The target is the tail protein from a viral metagenome, possibly one domain of it.

Target sequence: MSDWTDTAKRLAAHPRFAWLDGMAVAVGSSSVRLSSVSATAFNRDGLDAPEYPCLTDWATVGVLLGMLHDAAPGMCFDEPDPHAYRCRAGMGSIAFTGVGRWPGTAVALVLLRVWGDAG

The binder is a 66-residue minibinder, and it serves as the first template.

Starting binder sequence: MIIREDDYIVKIEPVEEDGRTRPEVDYFKRDPDGGYRMLFRIRAASEEEALAVADGFLRVARRLRR

Predicted complex (target, then binder):
Amino acid sequence: MSDWTDTAKRLAAHPRFAWLDGMAVAVGSSSVRLSSVSATAFNRDGLDAPEYPCLTDWATVGVLLGMLHDAAPGMCFDEPDPHAYRCRAGMGSIAFTGVGRWPGTAVALVLLRVWGDAG
Amino acid sequence: MIIREDDYIVKIEPVEEDGRTRPEVDYFKRDPDGGYRMLFRIRAASEEEALAVADGFLRVARRLRR
Repeated sequence: MSDWTDTAKRLAAHPRFAWLDGMAVAVGSSSVRLSSVSATAFNRDGLDAPEYPCLTDWATVGVLLGMLHDAAPGMCFDEPDPHAYRCRAGMGSIAFTGVGRWPGTAVALVLLRVWGDAG
Repeated sequence: MIIREDDYIVKIEPVEEDGRTRPEVDYFKRDPDGGYRMLFRIRAASEEEALAVADGFLRVARRLRR
């Protein structure tokens, strides 16, 4: 079973993570599309409920890919087998690979590696 | 299909892979000298998903001002 929510929580807790409009926020068993007003509020104080990005939402995946490209150009993303998403990004001579059943999981794992252990 | 925004070009084309047709999404950025550099490629399950990914990426591109 995929544990994309655990990865999503790690991503949301990372100091370099920022909410951007267009991302879907997982709230309980549902999700909400962020406006720029909502994203600004979440970046300030994270209101009301446990919130993390919906890693199964393709628009959210697009935003994360944009963040990854900004941090580490020279990346790729594909689904070599059904429900086996793969993301790779390079930093100089080092390459990071993330895999997961969900597209956002693969991207988030690489993004966490690129951003590092920030605490 | 081609989506243009500022210096970014997103190209979405169907491709065949093991008897399965999937949209391939290529992301390009225009260089100052007039050429285009491929940034990355994805394969989506449907055109609808491919468009959603492109929209998300372009929102970041707008925010970062390239």

No binding was measured for any design here; structures and outcomes alike are computed predictions.

## Variant 1: E49A, L64H

Both replacements lie on the binder's helix 1. In the template, E49 hydrogen-bonds to the target's W58 and packs against it, while L64 rests on target residue D70. With E49A and L64H, the binder is predicted to hold the target about as firmly, and the template stays as it is. A49 keeps the packing on W58 but loses the hydrogen bond; H64 still packs on D70 and adds a hydrogen bond to it. One polar contact goes as another arrives, which may be why little changes.

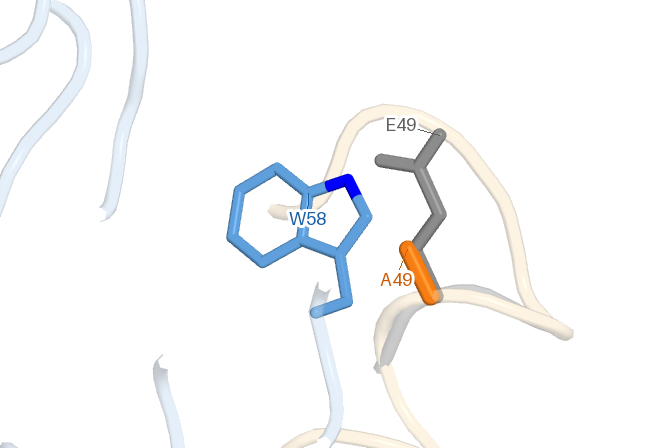
Close-up of E49A beside the target's W58, with the old side chain in gray, the new one in orange and the target in blue. Here and below, any dashes link polar atoms that lie close in one sampled model; the description keeps to bonds found in a majority of the models.

## Variant 2: F40M, R41M

These neighbors sit on the binder's strand 4. F40 packs on the target's L65 and M75, whereas R41 makes only slight contact with F77. Incorporating F40M and R41M is predicted to reduce affinity, so neither is kept. M40 still packs on M75 but no longer on L65, and M41 touches F77 as lightly as R41 does. The loss of the aromatic ring at position 40 is a plausible cause, though R41M also removes a charge and the two are not separated.

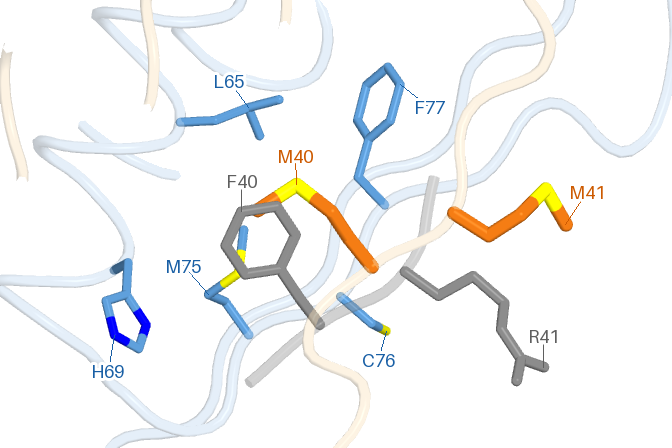
Close-up of F40M and R41M near target residues L65, H69, M75, C76 and F77.

## Variant 3: R20V, R22K, G56H

R20 and R22 belong to the binder's strand 3, G56 to helix 1. R22 forms a salt bridge with the target's E79, R20 lies loosely against E79 and P82, and G56 comes lightly against A59, G62 and V63. Bearing the R20V, R22K and G56H substitutions, the binder is expected to bind the target less strongly; the template is unchanged. V20 and K22 have no steady target contact. H56 packs on G22, A59, G62 and V63, and Y8 and K29 gain contacts with H69, but the backbone hydrogen bond from F57 to G62 disappears, as does packing by A52 on A59 and by R59 on G22. Placing a bulky side chain where glycine has none may disturb the helix's fit, although the strand replacements could contribute equally.

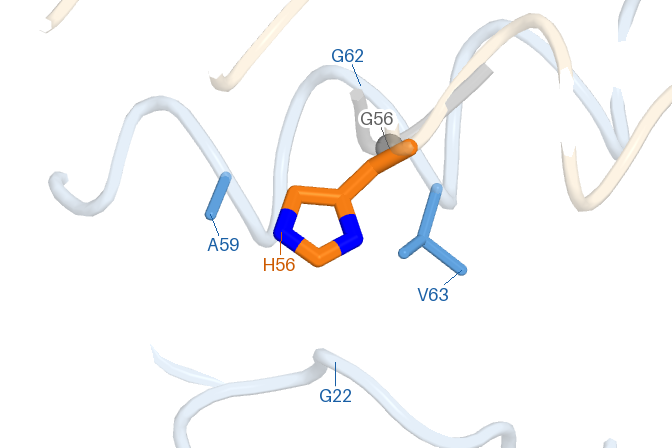
Close-up of G56H against target residues G22, A59, G62 and V63.

## Variant 4: V53F

V53, on the binder's helix 1, packs on the target's W58. With V53F, the binder is predicted to hold the target less firmly, and V53 remains in the template. The modelled pose is too uncertain for the new contacts of F53 to be read. Phenylalanine is much larger than valine, so this template may lack room for the ring.

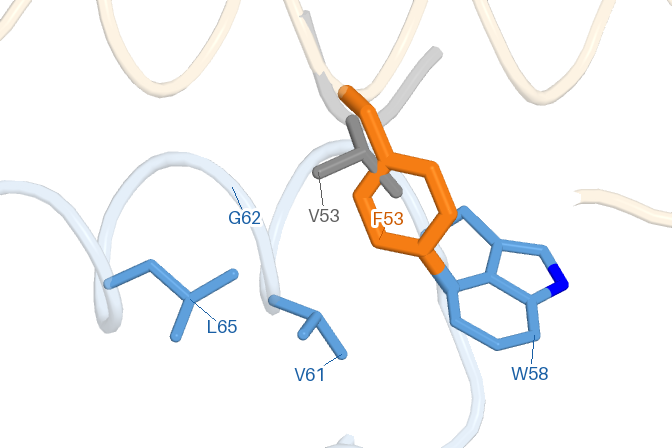
Close-up of V53F near target residues W58, V61, G62 and L65.

## Variant 5: A44L

A44 lies in a binder loop and has no steady contact with the target. Incorporating A44L is not predicted to alter affinity appreciably, and the template keeps A44. L44 does pack on the target's W58, as a larger nonpolar side chain can. The contacts do not explain why this addition brings no predicted gain.

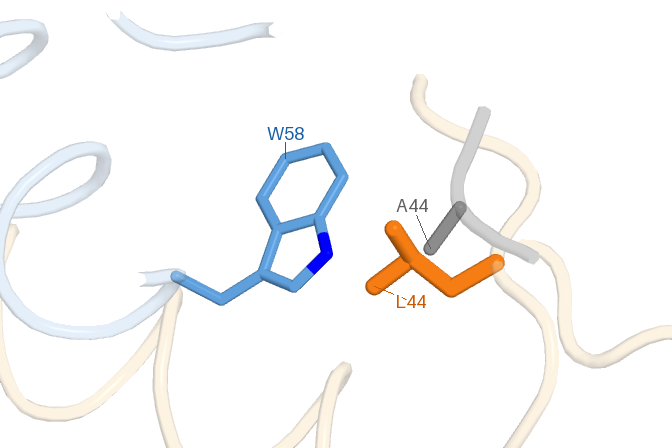
Close-up of A44L beside the target's W58.

## Variant 6: R41M, R63F

R41, on strand 4 of the binder, touches the target's F77 only slightly. R63, on helix 1, packs on L20 and forms a salt bridge with D21. Bearing the R41M and R63F substitutions, the binder is computed to bind the target less strongly, and both arginines stay. M41 keeps its slight contact with F77; F63 keeps the packing on L20 but cannot pair with D21, and V60 newly packs on L20. Losing the positive charge opposite D21 probably matters, but R41M is not excluded as a cause.

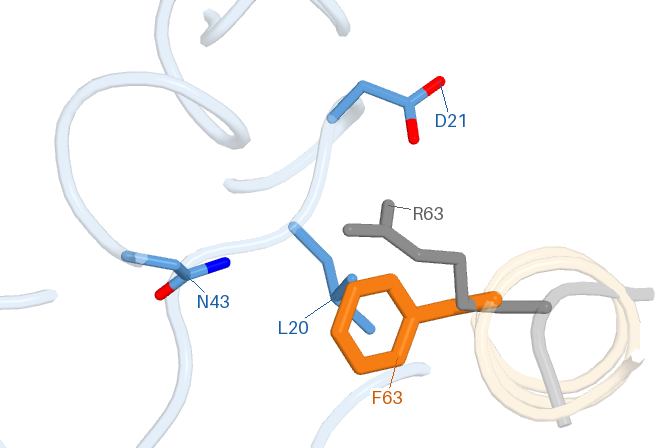
Close-up of R63F near target residues L20, D21 and N43.

## Variant 7: F57D

F57 sits on the binder's helix 1, where its backbone hydrogen-bonds with the backbone of the target's G62 and its ring packs on G66. With F57D, the binder is predicted to hold the target far less firmly, and the template retains F57. No reliable pose is available for D57, so its contacts remain unknown. Aspartate replaces a large nonpolar ring with a small negative charge, a poor match for the largely nonpolar surface nearby.

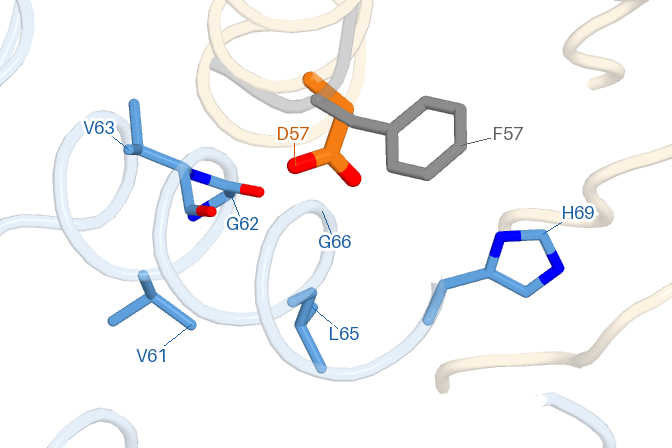
Close-up of F57D, laid onto the earlier design's pose, near target residues V61, G62, V63, L65, G66 and H69.

## Variant 8: F40R, V53M

F40, on the binder's strand 4, packs on the target's L65 and M75; V53, on helix 1, packs on W58. Incorporating F40R and V53M is predicted to reduce affinity sharply, and neither enters the template. The model gives no dependable placement for R40 or M53. A charged arginine suits the nonpolar surroundings of L65 and M75 poorly, which may account for much of the loss, but the share due to V53M is unknown.

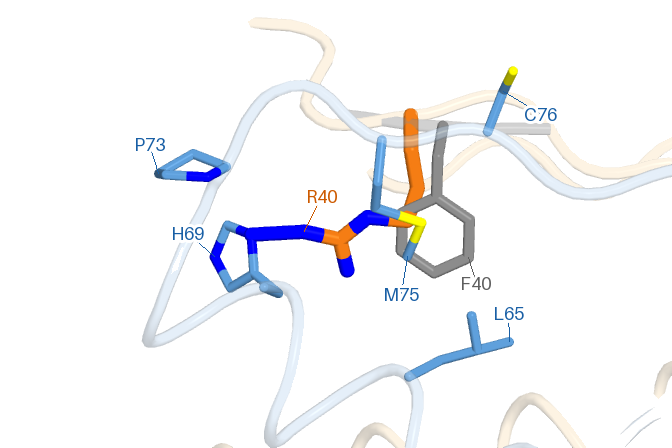
Close-up of F40R near target residues L65, H69, P73, M75 and C76.

## Variant 9: R41H, I42E

Both residues are on the binder's strand 4. R41 lightly touches the target's F77, and I42 packs on it. Bearing the R41H and I42E substitutions, the binder is expected to bind the target far less strongly, so the template keeps R41 and I42. The predicted pose is not trustworthy enough to assign contacts to H41 or E42. A negative charge is an unfavorable partner for F77, which makes I42E a reasonable suspect, though the pair is tested only together.

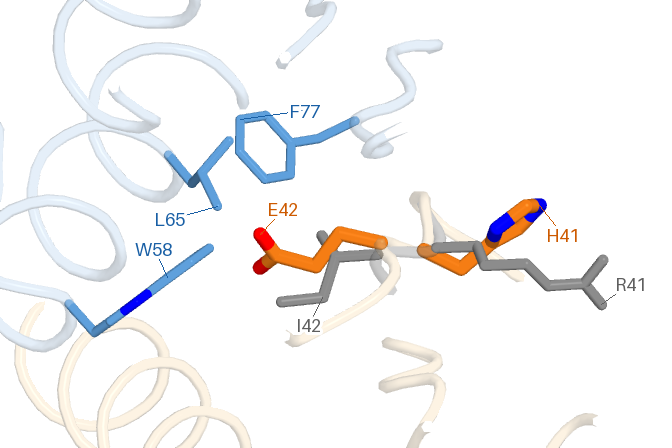
Close-up of R41H and I42E, laid onto the earlier design's pose, near target residues W58, L65 and F77.

## Variant 10: E49D, A61I

Both positions are on the binder's helix 1. E49 hydrogen-bonds to the target's W58 and packs on it; A61 has no steady target contact. With E49D and A61I, the binder is predicted to hold the target more firmly, and both replacements pass into the template. D49 retains the packing on W58 without the hydrogen bond, and I61 lightly touches H69. Elsewhere, Y8 gains a hydrogen bond to H69 and packs on it, while V53 adds packing on V61. The extra nonpolar bulk of I61 may help, but the contribution of each replacement is unresolved.

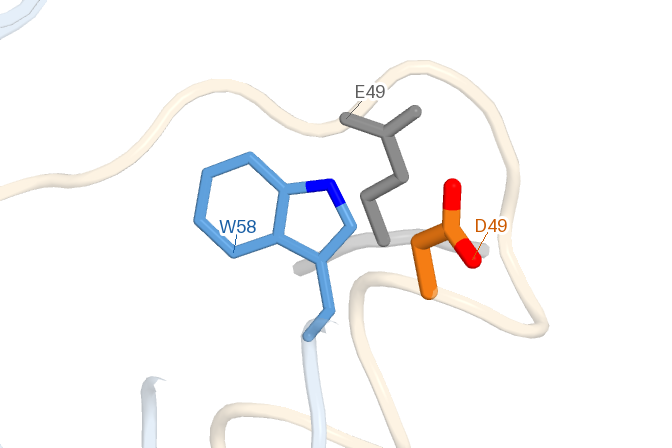
Close-up of E49D beside the target's W58.

## Variant 11: E16P, I42Q

E16, on strand 2 of the binder, has no steady contact with the target. I42, on strand 4, now packs on both W58 and F77. Incorporating E16P and I42Q is predicted to reduce affinity, and the template remains as before. P16 still makes no steady contact. Q42 packs on F77 but not on W58, and V53 exchanges its packing on V61 for packing on G62. Glutamine is more polar than isoleucine and may cover W58 less well; E16P, however, could also be responsible.

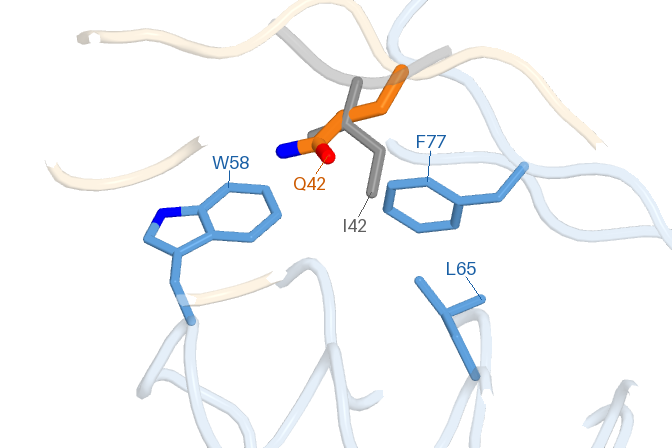
Close-up of I42Q near target residues W58, L65 and F77.

## Variant 12: F57Y

In the current template, F57 on the binder's helix 1 packs on the target's L65, G66 and H69, and its backbone hydrogen-bonds with that of G62. Bearing the F57Y substitution, the binder is predicted to bind the target less strongly, so F57 stays. Y57 preserves the backbone hydrogen bond and packs on G62, L65 and G66, but not on H69, and the hydrogen bond from Y8 to H69 is also lost. The added hydroxyl probably fits this mostly nonpolar site less comfortably than a plain ring.

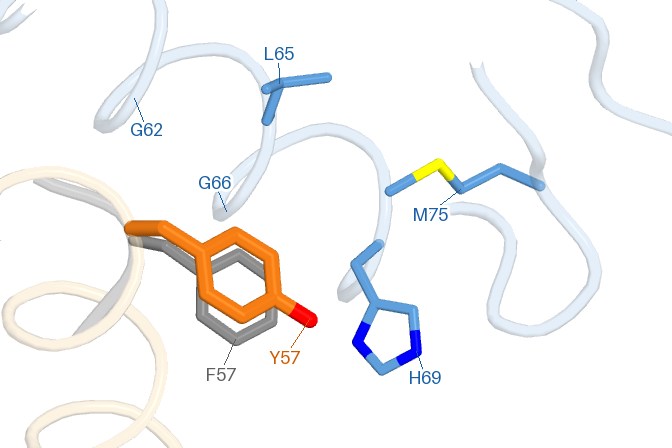
Close-up of F57Y near target residues G62, L65, G66, H69 and M75.

## Variant 13: I42Q, A44L, R59K

I42, on the binder's strand 4, packs on the target's W58 and F77. A44, in the following loop, has no steady contact, and R59, on helix 1, forms a salt bridge with D21 and packs on G22. With I42Q, A44L and R59K, the binder is predicted to hold the target more firmly, and all three replacements are carried forward. Q42 packs on F77 alone, L44 packs on W58, and K59 packs on D21. Leucine may restore the nonpolar cover on W58 that Q42 gives up, but the three effects cannot be divided.

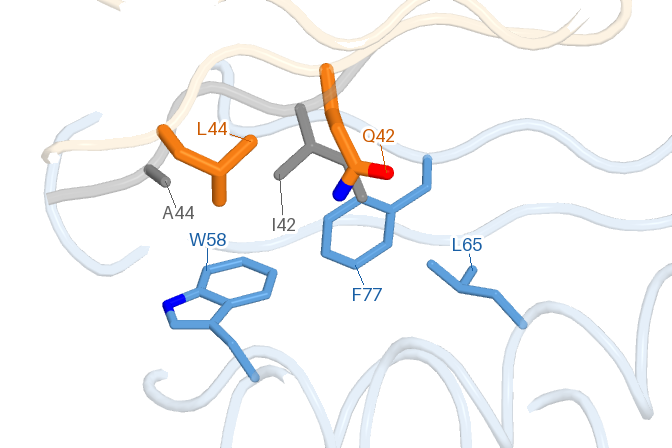
Close-up of I42Q and A44L near target residues W58, L65 and F77.

## Variant 14: V53F

This replacement returns to position 53 on the binder's helix 1, now in a changed template where V53 packs on the target's W58 and G62. Incorporating V53F is predicted to boost affinity, and F53 joins the template. F53 packs on W58, V61, G62 and L65. Q42 gains packing on W58 and a hydrogen bond to E79, and F40 gains packing on F77, while A52 loses its contact with W58. The larger ring covers more nonpolar surface, and the altered surroundings may now accommodate it.

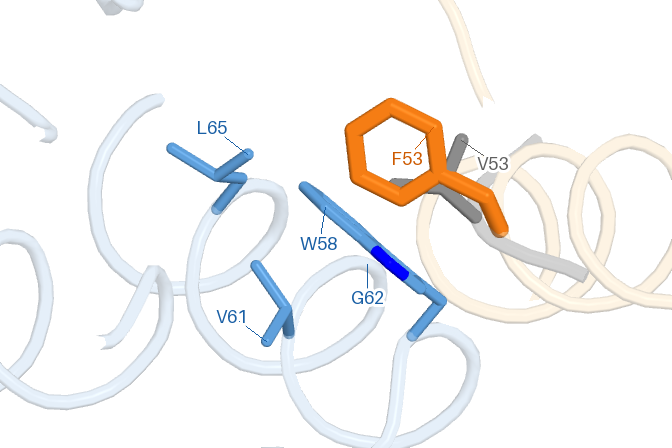
Close-up of V53F near target residues W58, V61, G62 and L65.

## Variant 15: G56A

G56, on the binder's helix 1, lies lightly against the target's A59, G62 and V63. Bearing the G56A substitution, the binder is computed to bind the target less strongly, and the template keeps glycine. A56 packs on A59 and G62, yet F57 loses its backbone hydrogen bond with G62 and its packing there, and K59 loses its hydrogen bond to the backbone of D21. Even a methyl group may be enough to shift the closely placed helix.

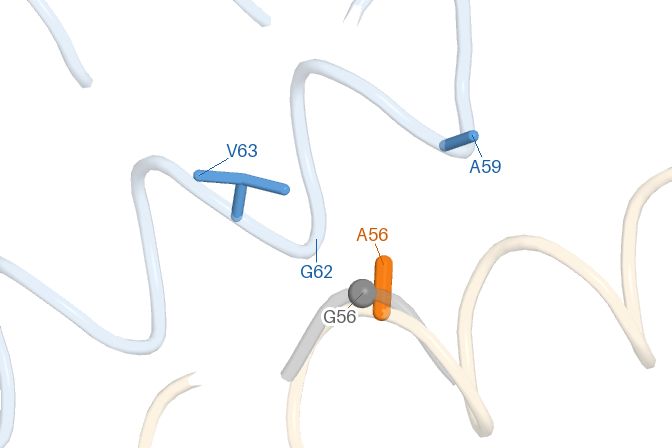
Close-up of G56A near target residues A59, G62 and V63.

## Variant 16: Y8F, L39I, Q42A

Y8, on strand 2 of the binder, hydrogen-bonds to the target's H69 and packs on it; L39, on strand 4, also packs on H69. Q42, on the same strand, packs on W58 and F77 and hydrogen-bonds to E79. With Y8F, L39I and Q42A, the binder is predicted to hold the target far less firmly, and none is adopted. F8 keeps only the packing on H69, I39 moves to M75 and F77, and A42 makes only slight contacts. New contacts from R37, F40 and R41 do not offset the change. Removing polar groups from positions 8 and 42 eliminates two hydrogen bonds, a likely but unseparated cause.

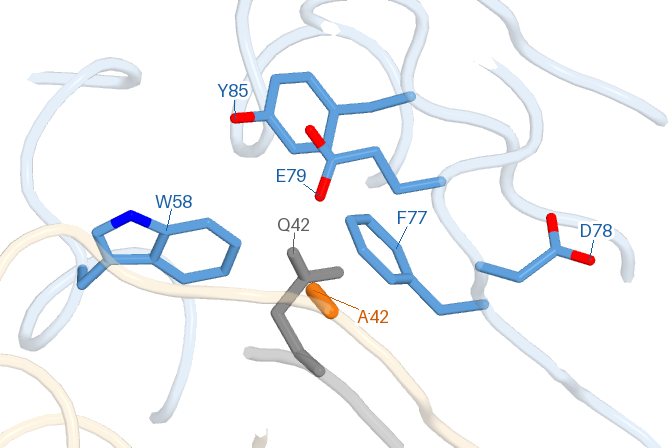
Close-up of Q42A near target residues W58, F77, D78, E79 and Y85.

## Variant 17: A45D, G56A, V60A

A45, in a binder loop, has no steady target contact. On helix 1, G56 lies lightly against the target's A59, G62 and V63, and V60 packs on V63, G66 and M67. Incorporating A45D, G56A and V60A is not predicted to alter affinity noticeably, and the template is retained. D45 remains without steady contact, A56 packs on A59 and G62, and A60 loses M67. The hydrogen bonds from F57 to G62 and from K59 to D21 vanish, while I61 packs on G66 and H69 and L64 on M67. Trimming V60 may make room for A56, but the combination does not prove it.

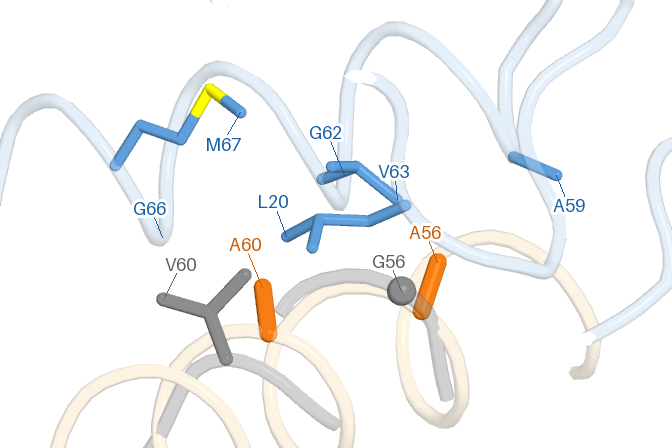
Close-up of G56A and V60A near target residues L20, A59, G62, V63, G66 and M67.

## Variant 18: Y27H

Y27, on the binder's strand 3, has no steady contact with the target. Bearing the Y27H substitution, the binder is expected to bind the target with essentially unchanged strength, and Y27 stays. H27 makes no steady contact either; the only recorded difference is that F57 no longer packs on G62. A position away from the interface would be expected to have little direct influence.

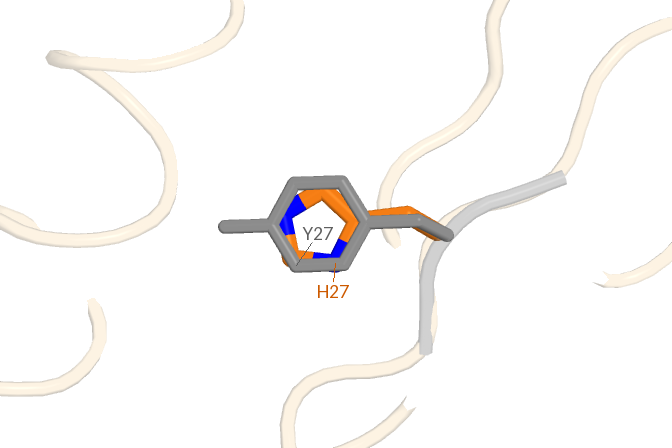
Close-up of Y27H, with no target residue near enough to be drawn.

## The resulting design

The best design overall is the template formed at variant 14. It carries I42Q, A44L, E49D, V53F, R59K and A61I, and is predicted to bind far more strongly than the starting binder.

Final binder sequence: MIIREDDYIVKIEPVEEDGRTRPEVDYFKRDPDGGYRMLFRQRLASEEDALAFADGFLKVIRRLRR

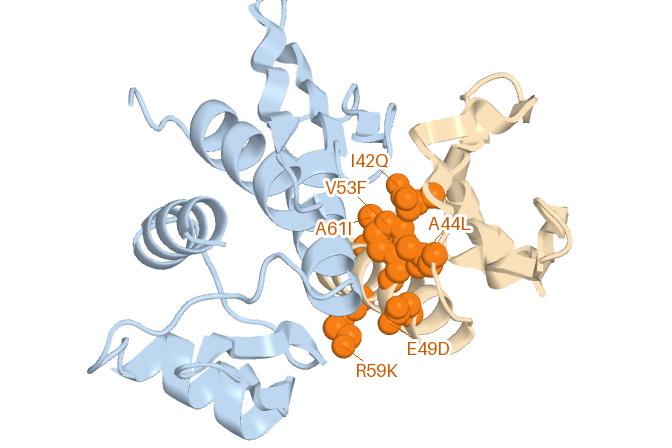
The whole final complex, with the target in pale blue, the binder in pale orange and the side chains that differ from the start shown as orange spheres.

## What this target wants from a binder

The predictions favor a nonpolar helix face against the target's W58 to G66 stretch. Position 57 gives the clearest lesson: phenylalanine is preferred, a hydroxyl weakens the predicted binding and a negative charge weakens it greatly. Position 53 can use an aromatic ring across W58, V61, G62 and L65, but only in the later template. Glycine is the safer choice at position 56, since alanine alone is unfavorable, although its cost does not appear when V60A and A45D accompany it.

On strand 4, phenylalanine at position 40 suits L65, M75 and F77; both variants that replace it fare worse, each with a second change. Position 42 depends on context: glutamine accompanies a loss in one combination and a gain in another, and later bonds to E79. Glutamate and alanine there appear only in much weaker combinations. Leucine at position 44 covers W58, but is neutral by itself.

At the edges, positive side chains at positions 59 and 63 suit D21, and Y8 can pair with H69. These preferences are less certain, because the relevant replacements are tested in groups. The predictions advise against placing charge in the nonpolar center, adding bulk at position 56, or judging a replacement by its new contacts alone.